# Reading a nanobody interface, one mutant at a time

The target was a DUF4351 domain-containing protein from Alcaligenaceae, possibly a single domain of it. Its binding site was a mostly helical surface, with a short loop between the helices. The binder was a 112-residue nanobody, numbered here sequentially along the chain, as is the target. Nothing was made or assayed: every structure and outcome was computed.

Target sequence: MKQITHPPVQETLQHLQILSADEKLRWAALQHDIAMLDERTALNRATRKGEQQGRQANAVTTFNQLLLRKFGHIPAPIQDRIAAADLTALQQWTLNVLDANRIEEVFDPVS

Starting nanobody: EVQLVESGGGLVQAGGSLRLSCVASGITMGNGQSAWYRQPPGNERDWVATILGDLIYYADSVKGRFTVSRDNAKNTLYLQMNSLEPEDTATYYCWDQNPAIWGQGTLVTVSS

This is the structural model for those sequences.
């Protein structure tokens, strides 16, 4: 039974301690590739966040202009409500402008 | 630290003129809409004017009397108010879209 503390375990530890110059270069290249992949993942997340913020800002701009053009004003409480809204709500409210006779109906439409 | 600071309010007689300033810090105005609102004593904060690039919109009650402008070099929004009437008495607020933020307000009192 038994065995056997394996030489491969000791050889692995010794190998990590006494890498040749060529092996050290390959290990460093691997660490560099891992770091570049991590940086790429962080950049991709930042880009998606920036694109989402840009779409929300454009939706706010469009919606504000529709309210001004159709109703001639935007009350301050409505600006605050718009600022707190996500893109889905803004897109639905933008469609609601088509059927609204008063600005309040945009946000609380009758189904 | 993002803030809008209005200034230039005060007491003025009917028929007079006043220029309000709104200085932005921590943001650059012009990425979206900027606006002026006003809150008469005991009333809601009402929309006055909006600027988006070269597009400018005014409330009917101020058209022809008020002018909005922006100085990008100073990061400042202006409201030139001419032919002031007692009904223009209010605290005037600056607002910017990105981020959505209000200034602290500057009081304008128009006496008859």
């Amino acid at each position: 039974m038994k065995q056997i503390t394996h030489p491969p375990v000791q050889e692995t530890l010794q190998h990590l301690q006494i890498l040749s110059a060529d092996e050290k270069l390959r290990w460093a290249a691997l660490q560099h590739d891992i770091a570049m992949l991590d940086e790429r993942t962080a950049l991709n997340r930042a880009t998606r966040k920036g694109e989402q913020q840009g779409r929300q800002a454009n939706a706010v701009t469009t919606f504000n202009q529709l309210l001004l053009r159709k109703f001639g004003h935007i009350p301050a409480p409505i600006q605050d409500r718009i600022a707190a809204a996500d893109l889905t709500a803004l897109q639905q409210w933008t469609l609601n402008v088509l059927d609204a006779n008063r600005i309040e109906e945009v946000f609380d439409p009758v189904s | 630290e993002v803030q809008l600071v209005e200034s230039g309010g005060g007491l003025v007689q009917a028929g007079g003129s006043l220029r309000l300033s709104c200085v932005a810090s921590g943001i650059t105005m012009g990425n979206g809409q900027s606006a002026w609102y006003r809150q008469p004593p005991g009333n809601e904060r009402d929309w006055v004017a909006t600027i988006l690039g070269d597009l400018i919109y005014y409330a009917d009650s101020v058209k022809g009397r008020f002018t909005v402008s922006r100085d990008n070099a100073k990061n400042t929004l202006y409201l030139q108010m001419n032919s002031l009437e007692p009904e223009d008495t209010a605290t005037y607020y600056c607002w910017d879209q990105n981020p959505a933020i209000w200034g602290q307000g500057t009081l304008v009192t128009v006496s008859s």

On the target, the site ran along a helix from Ala57 to Arg69, through the loop from Gly72 to Pro75, and along a helix from Ala76 to Ala83. The binder's CDR loops lay mainly against the first helix, while its framework residues Tyr37, Arg45, Trp47 and Trp102 reached the loop and second helix. Each mutant was made from, and compared with, the best design so far, called the incumbent.

## 1. T28P, Q33L and P99A

Binder Gln33, in CDR1, hydrogen-bonded to the backbone of target Thr61 and rested against target Asn64. Binder Thr28 and Pro99 had no steady contacts. Carrying T28P, Q33L and P99A, the binder was predicted to bind far worse than the incumbent. No reliable complex emerged. Leucine cannot supply the side-chain hydrogen bond, but moving prolines may also have disturbed the loops.

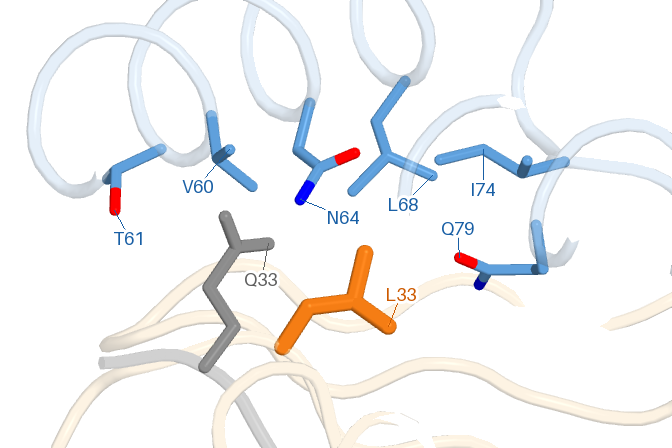
Q33L near target Thr61 and Asn64, with the old side chain gray, the new one orange and target residues blue. Dashes in these pictures mark polar contacts in a single prediction; some don't hold up in repeat predictions, and the text doesn't count them.

## 2. L55E

Binder Leu55, in CDR2, only grazed target Gln65. When L55E was introduced, predicted binding improved. The glutamate hydrogen-bonded to target Gln65 and formed a salt bridge with target Arg69, although binder Gln33 lost its backbone hydrogen bond. An acid probably suited these polar neighbors better than a hydrocarbon did. This mutant became the incumbent.

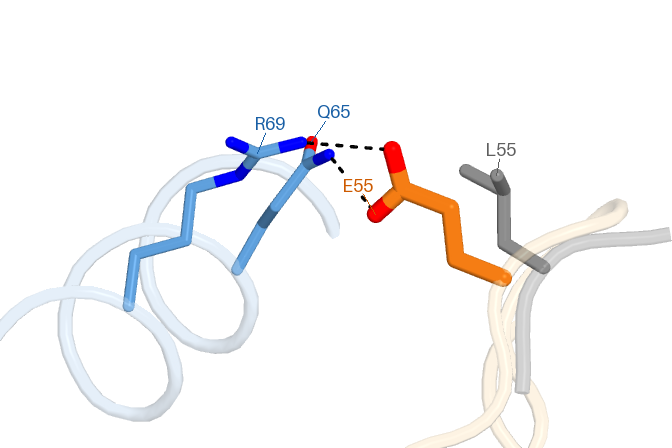
L55E with target Gln65 and Arg69.

## 3. W95H, Q97Y and A100M

In CDR3, Trp95 lay against target Gln79 and Ala100 against target Ala83. Binder Gln97 touched target Val60 and hydrogen-bonded to target Thr61 and the Ala57 backbone. With W95H, Q97Y and A100M, predicted binding moved sharply downward. The mutant had no dependable placement, and blame could not be divided among the replacements.

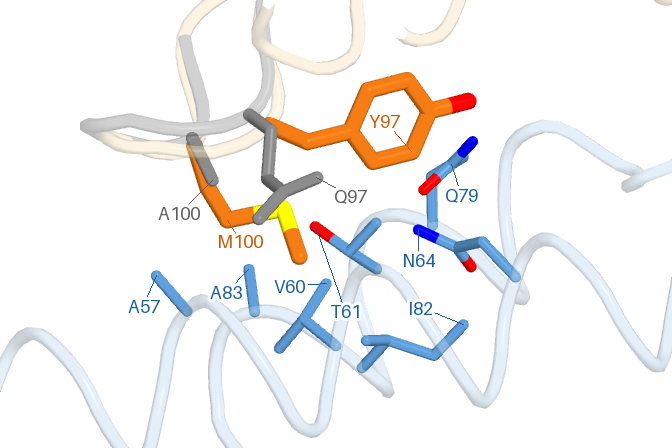
Q97Y and A100M, overlaid on the earlier pose, near target Val60, Thr61 and Ala83.

## 4. A100E

Binder Ala100 set its methyl group against target Ala83. The A100E mutant was expected to bind much less strongly. It docked differently, leaving the glutamate without a steady partner. A long, charged side chain was probably a poor match for this small nonpolar contact.

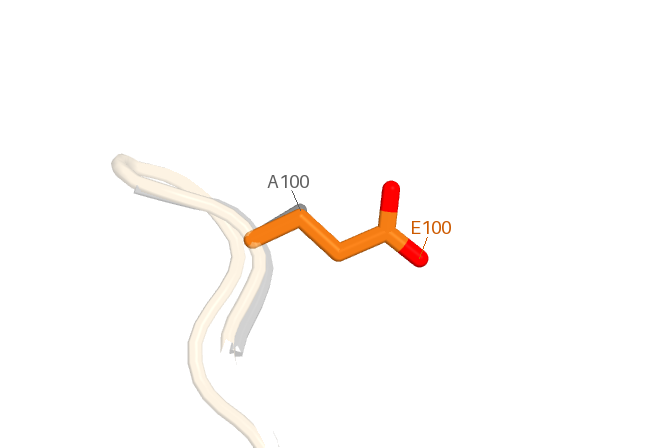
A100E, with the old binder overlaid on the new pose and no target residue near enough to draw.

## 5. Y57F

Binder Tyr57, in CDR2, leaned on target Leu68. Modelling placed Y57F above the incumbent. The phenylalanine kept that contact and also lay against target Arg69. Losing the hydroxyl perhaps let the ring settle better along the leucine and the arginine's long side chain. Y57F was carried forward alongside L55E.

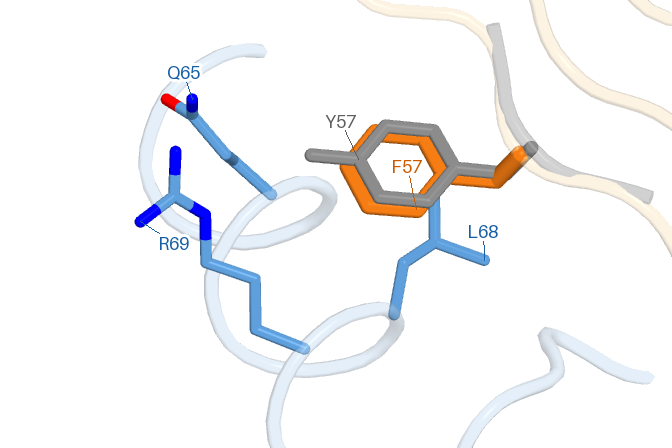
Y57F with target Gln65, Leu68 and Arg69.

## 6. F57L

The ring of binder Phe57 spanned target Leu68 and Arg69. Carrying F57L, the binder was predicted to bind far worse, and no trustworthy pose was found. Hydrophobicity alone seemed insufficient: a branched leucine lacks the ring's reach and flat face.

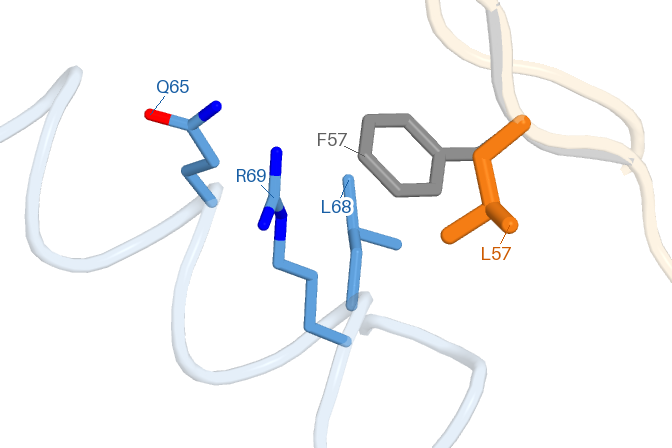
F57L, overlaid on the earlier pose, near target Leu68 and Arg69.

## 7. T50L, F57E and Q97L

Binder Thr50, in CDR2, and Phe57 both touched target Leu68, while binder Gln97 bonded to target Ala57 and Thr61. When T50L, F57E and Q97L were introduced, predicted binding was greatly weakened. The complex could not be placed with confidence. Losing the ring or the amide could each have mattered, and the effect of T50L was not separable.

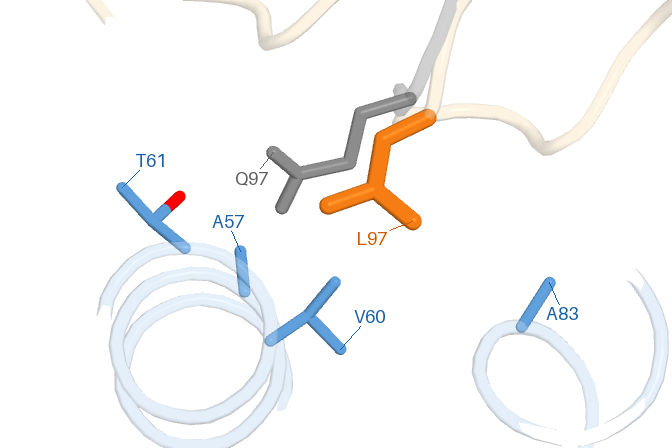
Q97L, overlaid on the earlier pose, near target Ala57, Val60 and Thr61.

## 8. L52F, F57Y and A100S

Binder Leu52, in CDR2, contacted target Thr61 and Gln65. Binder Phe57 covered target Leu68 and Arg69, and binder Ala100 met target Ala83. With L52F, F57Y and A100S, predicted binding went down.

Binder Phe52 kept only target Thr61, Tyr57 merely brushed target Gln65, and Ser100 scarcely reached target Asp80 and Ala83. The salt bridge from binder Glu55 also disappeared. CDR2 seemed to sit less snugly, and the loss agreed with the earlier preference for phenylalanine over tyrosine.

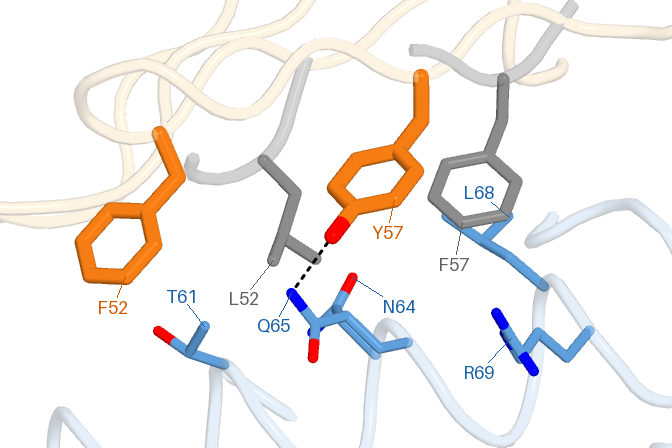
F57Y and L52F with target Thr61, Gln65, Leu68 and Arg69.

## 9. Q33H, Q97H and N98Y

In the incumbent, binder Gln33 now hydrogen-bonded to target Asn64. Binder Gln97 bonded to target Ala57 and Thr61, and its neighbor Asn98 had no steady partner. The mutant with Q33H, Q97H and N98Y was expected to bind much less strongly.

Binder His33 touched target Asn64, His97 touched target Val60, and Tyr98 reached target Ala57, but both glutamines' hydrogen bonds were gone. The added packing apparently did not compensate.

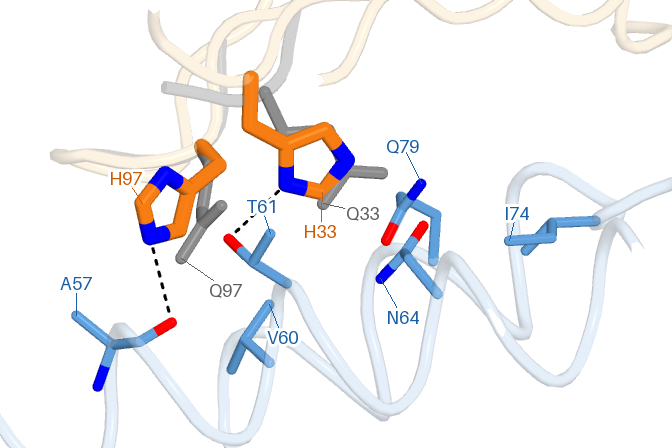
Q33H and Q97H with target Ala57, Val60, Thr61 and Asn64.

## 10. F57R

Binder Phe57 offered an uncharged face to target Leu68 and Arg69. Modelling placed F57R far below the incumbent. The new arginine still touched target Leu68 but brought positive charge close to target Arg69, so repulsion was a likely cause. The pose shifted, and binder Gln33 traded its hydrogen bond with target Asn64 for one with Gln79.

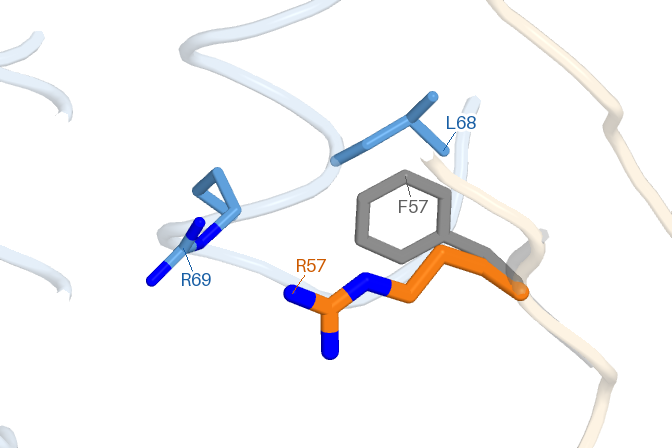
F57R with target Leu68 and Arg69, the old binder overlaid on the new pose.

## 11. Q33L

Binder Gln33 lay against target Asn64 and hydrogen-bonded to it. Carrying Q33L alone, the binder was predicted to bind far worse. No convincing pose remained, suggesting that a purely nonpolar side chain suited this polar spot badly. Q33L might therefore have been enough to explain the first mutant's result.

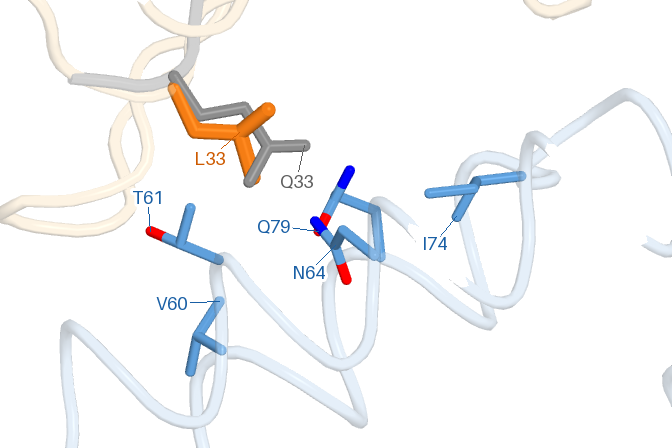
Q33L, overlaid on the earlier pose, near target Thr61, Asn64 and Gln79.

## 12. A100V

Binder Ala100 contacted only target Ala83. When A100V was introduced, predicted binding was greatly weakened. Valine kept the contact, while binder Gln33 lost its hydrogen bond to target Asn64. The branched side chain may have nudged the interface, but the contacts did not fully explain so large a loss.

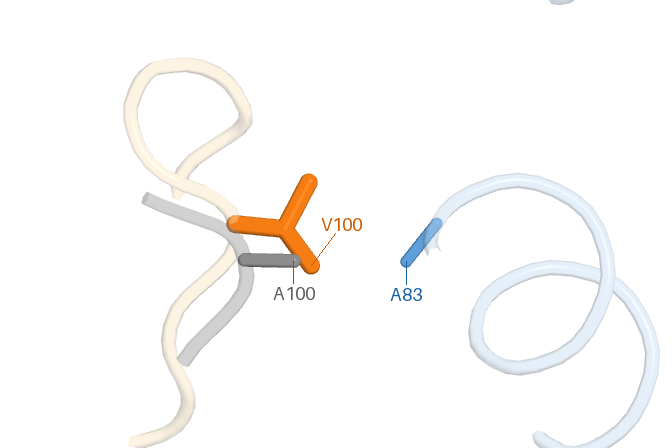
A100V with target Ala83.

## 13. Q97S

Binder Gln97 reached past target Val60 to hydrogen-bond with Thr61 and the Ala57 backbone. With Q97S, the predicted direction of binding was downward. Serine only skimmed target Thr61. Though polar, it was probably too short to reach the glutamine's partners.

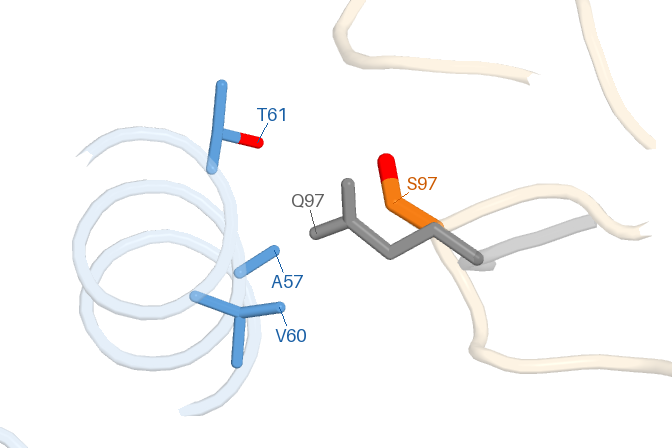
Q97S with target Ala57, Val60 and Thr61.

## 14. Q33I, L52R and A100E

Binder Gln33 engaged target Asn64, Leu52 met target Thr61 and Gln65, and Ala100 met target Ala83. The mutant with Q33I, L52R and A100E was expected to bind much less strongly. Its placement was unresolved. A100E had already fared badly alone and Q33I resembled Q33L, so little could be learned about L52R.

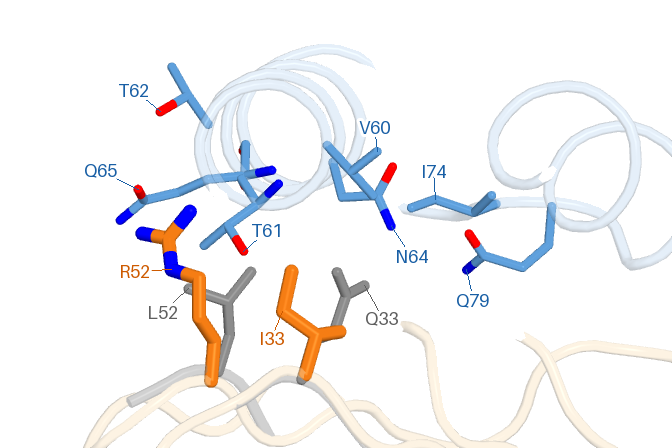
Q33I and L52R, overlaid on the earlier pose, near target Thr61, Asn64 and Gln65.

## 15. T50I, Q97L and A100L

Binder Thr50 touched target Leu68, Gln97 bonded to target Ala57 and Thr61, and Ala100 touched target Ala83. Modelling placed T50I, Q97L and A100L together far below the incumbent, with no credible pose. Removing the amide at binder position 97 and enlarging position 100 were both plausible causes.

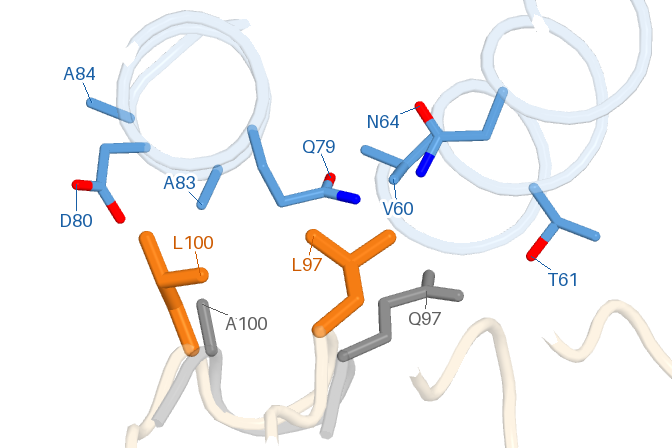
Q97L and A100L, overlaid on the earlier pose, near target Val60, Thr61 and Ala83.

## 16. Q33L, I56T and F57Y

Binder Gln33 bonded to target Asn64, Ile56 had no steady contact, and Phe57 covered target Leu68 and Arg69. Carrying Q33L, I56T and F57Y, the binder was predicted to bind far worse.

Binder Tyr57 kept target Leu68 and hydrogen-bonded to target Gln65 and Arg69, while binder Gln97 added packing against target Thr61. Binder Leu33 touched target Asn64 without bonding, and Thr56 found no partner. Q33L was the likeliest liability, and new hydrogen bonds elsewhere did not rescue the mutant.

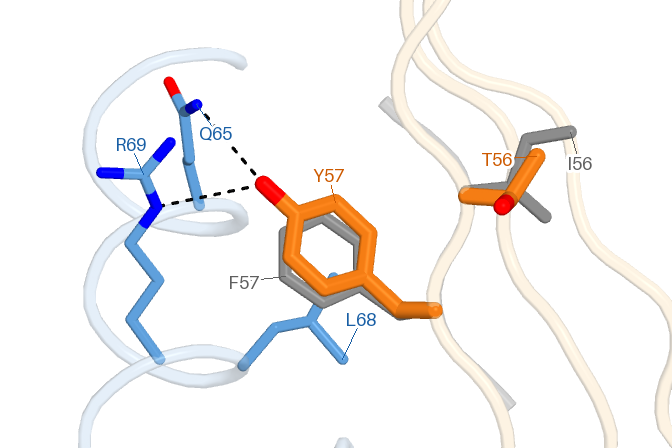
F57Y and I56T with target Gln65, Leu68 and Arg69.

## 17. F57D

Binder Phe57 rested on target Leu68 and the positively charged Arg69. When F57D was introduced, predicted binding was greatly weakened, and no reliable complex formed. Aspartate could in principle pair with the arginine, but it offered little surface for the leucine. The position seemed to need a ring more than a complementary charge.

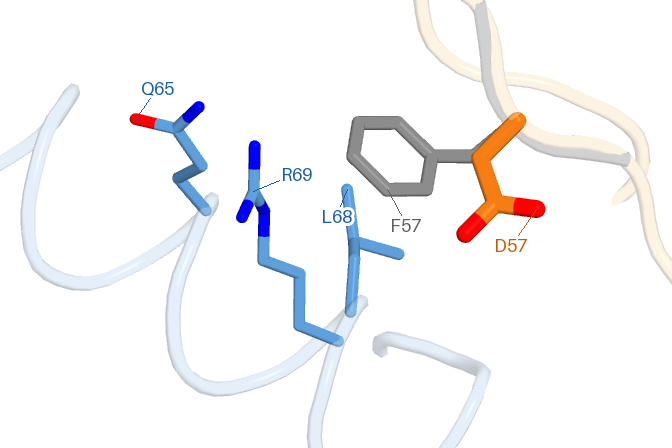
F57D, overlaid on the earlier pose, near target Leu68 and Arg69.

## 18. Q33N, L52V and G53N

Binder Gln33 bonded to target Asn64, Leu52 contacted target Thr61 and Gln65, and Gly53, in CDR2, had no steady contact. With Q33N, L52V and G53N, predicted binding moved upward.

Binder Asn53 lay against target Gln65 and hydrogen-bonded to it, Val52 kept the leucine's partners, and Asn33 only brushed target Val60, Thr61 and Asn64. The new amide pairing was a plausible source of the gain, though no mutant isolated it. The hydrogen bond from binder position 33 was evidently dispensable in this combination. All three replacements entered the incumbent.

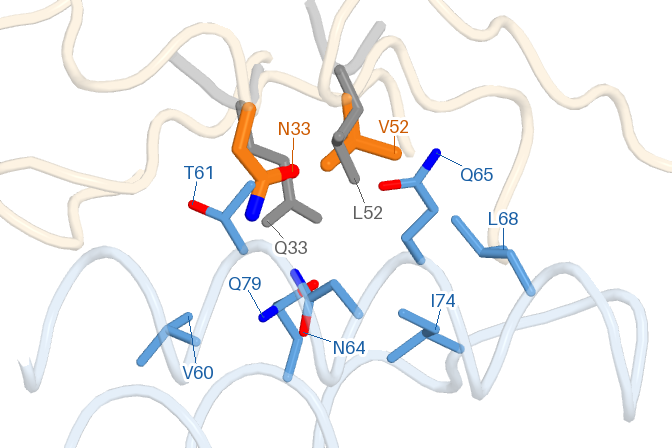
Q33N and L52V with target Val60, Thr61, Asn64 and Gln65.

## 19. Q97D

Binder Gln97 still touched target Val60 and bonded to target Ala57 and Thr61. The Q97D mutant was expected to bind less strongly. Aspartate made only faint contact with target Val60 and Thr61, and binder Ala100 lost its contact with target Ala83. Like serine, aspartate was probably too short, and its carboxylate could not donate a hydrogen bond to a backbone carbonyl.

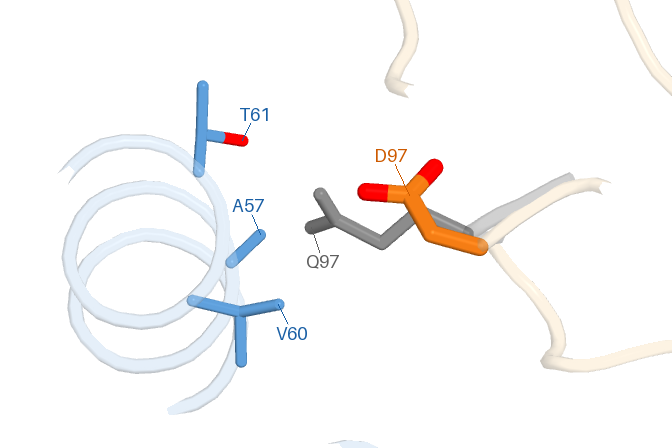
Q97D with target Ala57, Val60 and Thr61.

## The best design

The best design was mutant 18, carrying Q33N, L52V, G53N, L55E and Y57F. It was predicted to bind far better than the starting nanobody, with a confidently modelled interface.

Final nanobody: EVQLVESGGGLVQAGGSLRLSCVASGITMGNGNSAWYRQPPGNERDWVATIVNDEIFYADSVKGRFTVSRDNAKNTLYLQMNSLEPEDTATYYCWDQNPAIWGQGTLVTVSS

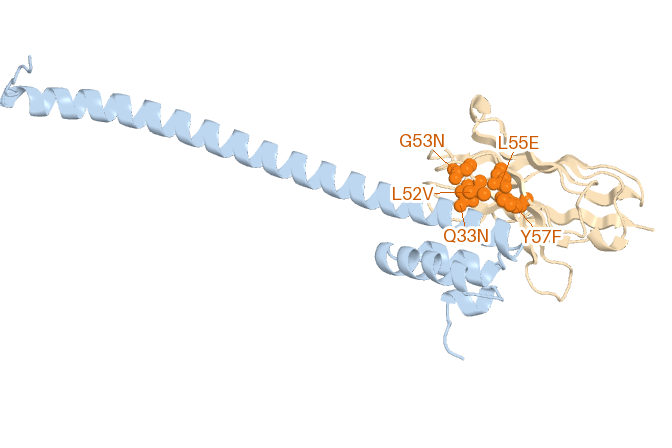
The final complex, with the target pale blue, the binder pale orange and side chains differing from the start as orange spheres.

## What this target wanted

In CDR2, the predictions favored phenylalanine at binder position 57, lying across target Leu68 and Arg69, and glutamate at 55, pairing with target Gln65 and Arg69. Valine at 52 and asparagine at 53 suited the surface around target Thr61 and Gln65, though they were tested only together with Q33N.

In CDR3, they favored the long, neutral amide of Gln97 for reaching target Ala57 and Thr61, and the small Ala100 against target Ala83. Binder position 33 did best with a polar amide.

The framework carried much of the rest. Binder Tyr37 bonded to the backbone of target Ile74, Trp47 covered target Leu68, Gly72 and His73, Arg45 met target Ala76, and Trp102 bonded to target Asp80. These were never varied. Binder Thr50 on target Leu68 and Trp95 on target Gln79 were changed only in combinations, so their preferences remained uncertain.

The predictions argued against leucine at binder position 33, charged or aliphatic side chains at 57, shorter side chains at 97, and added bulk or charge at 100.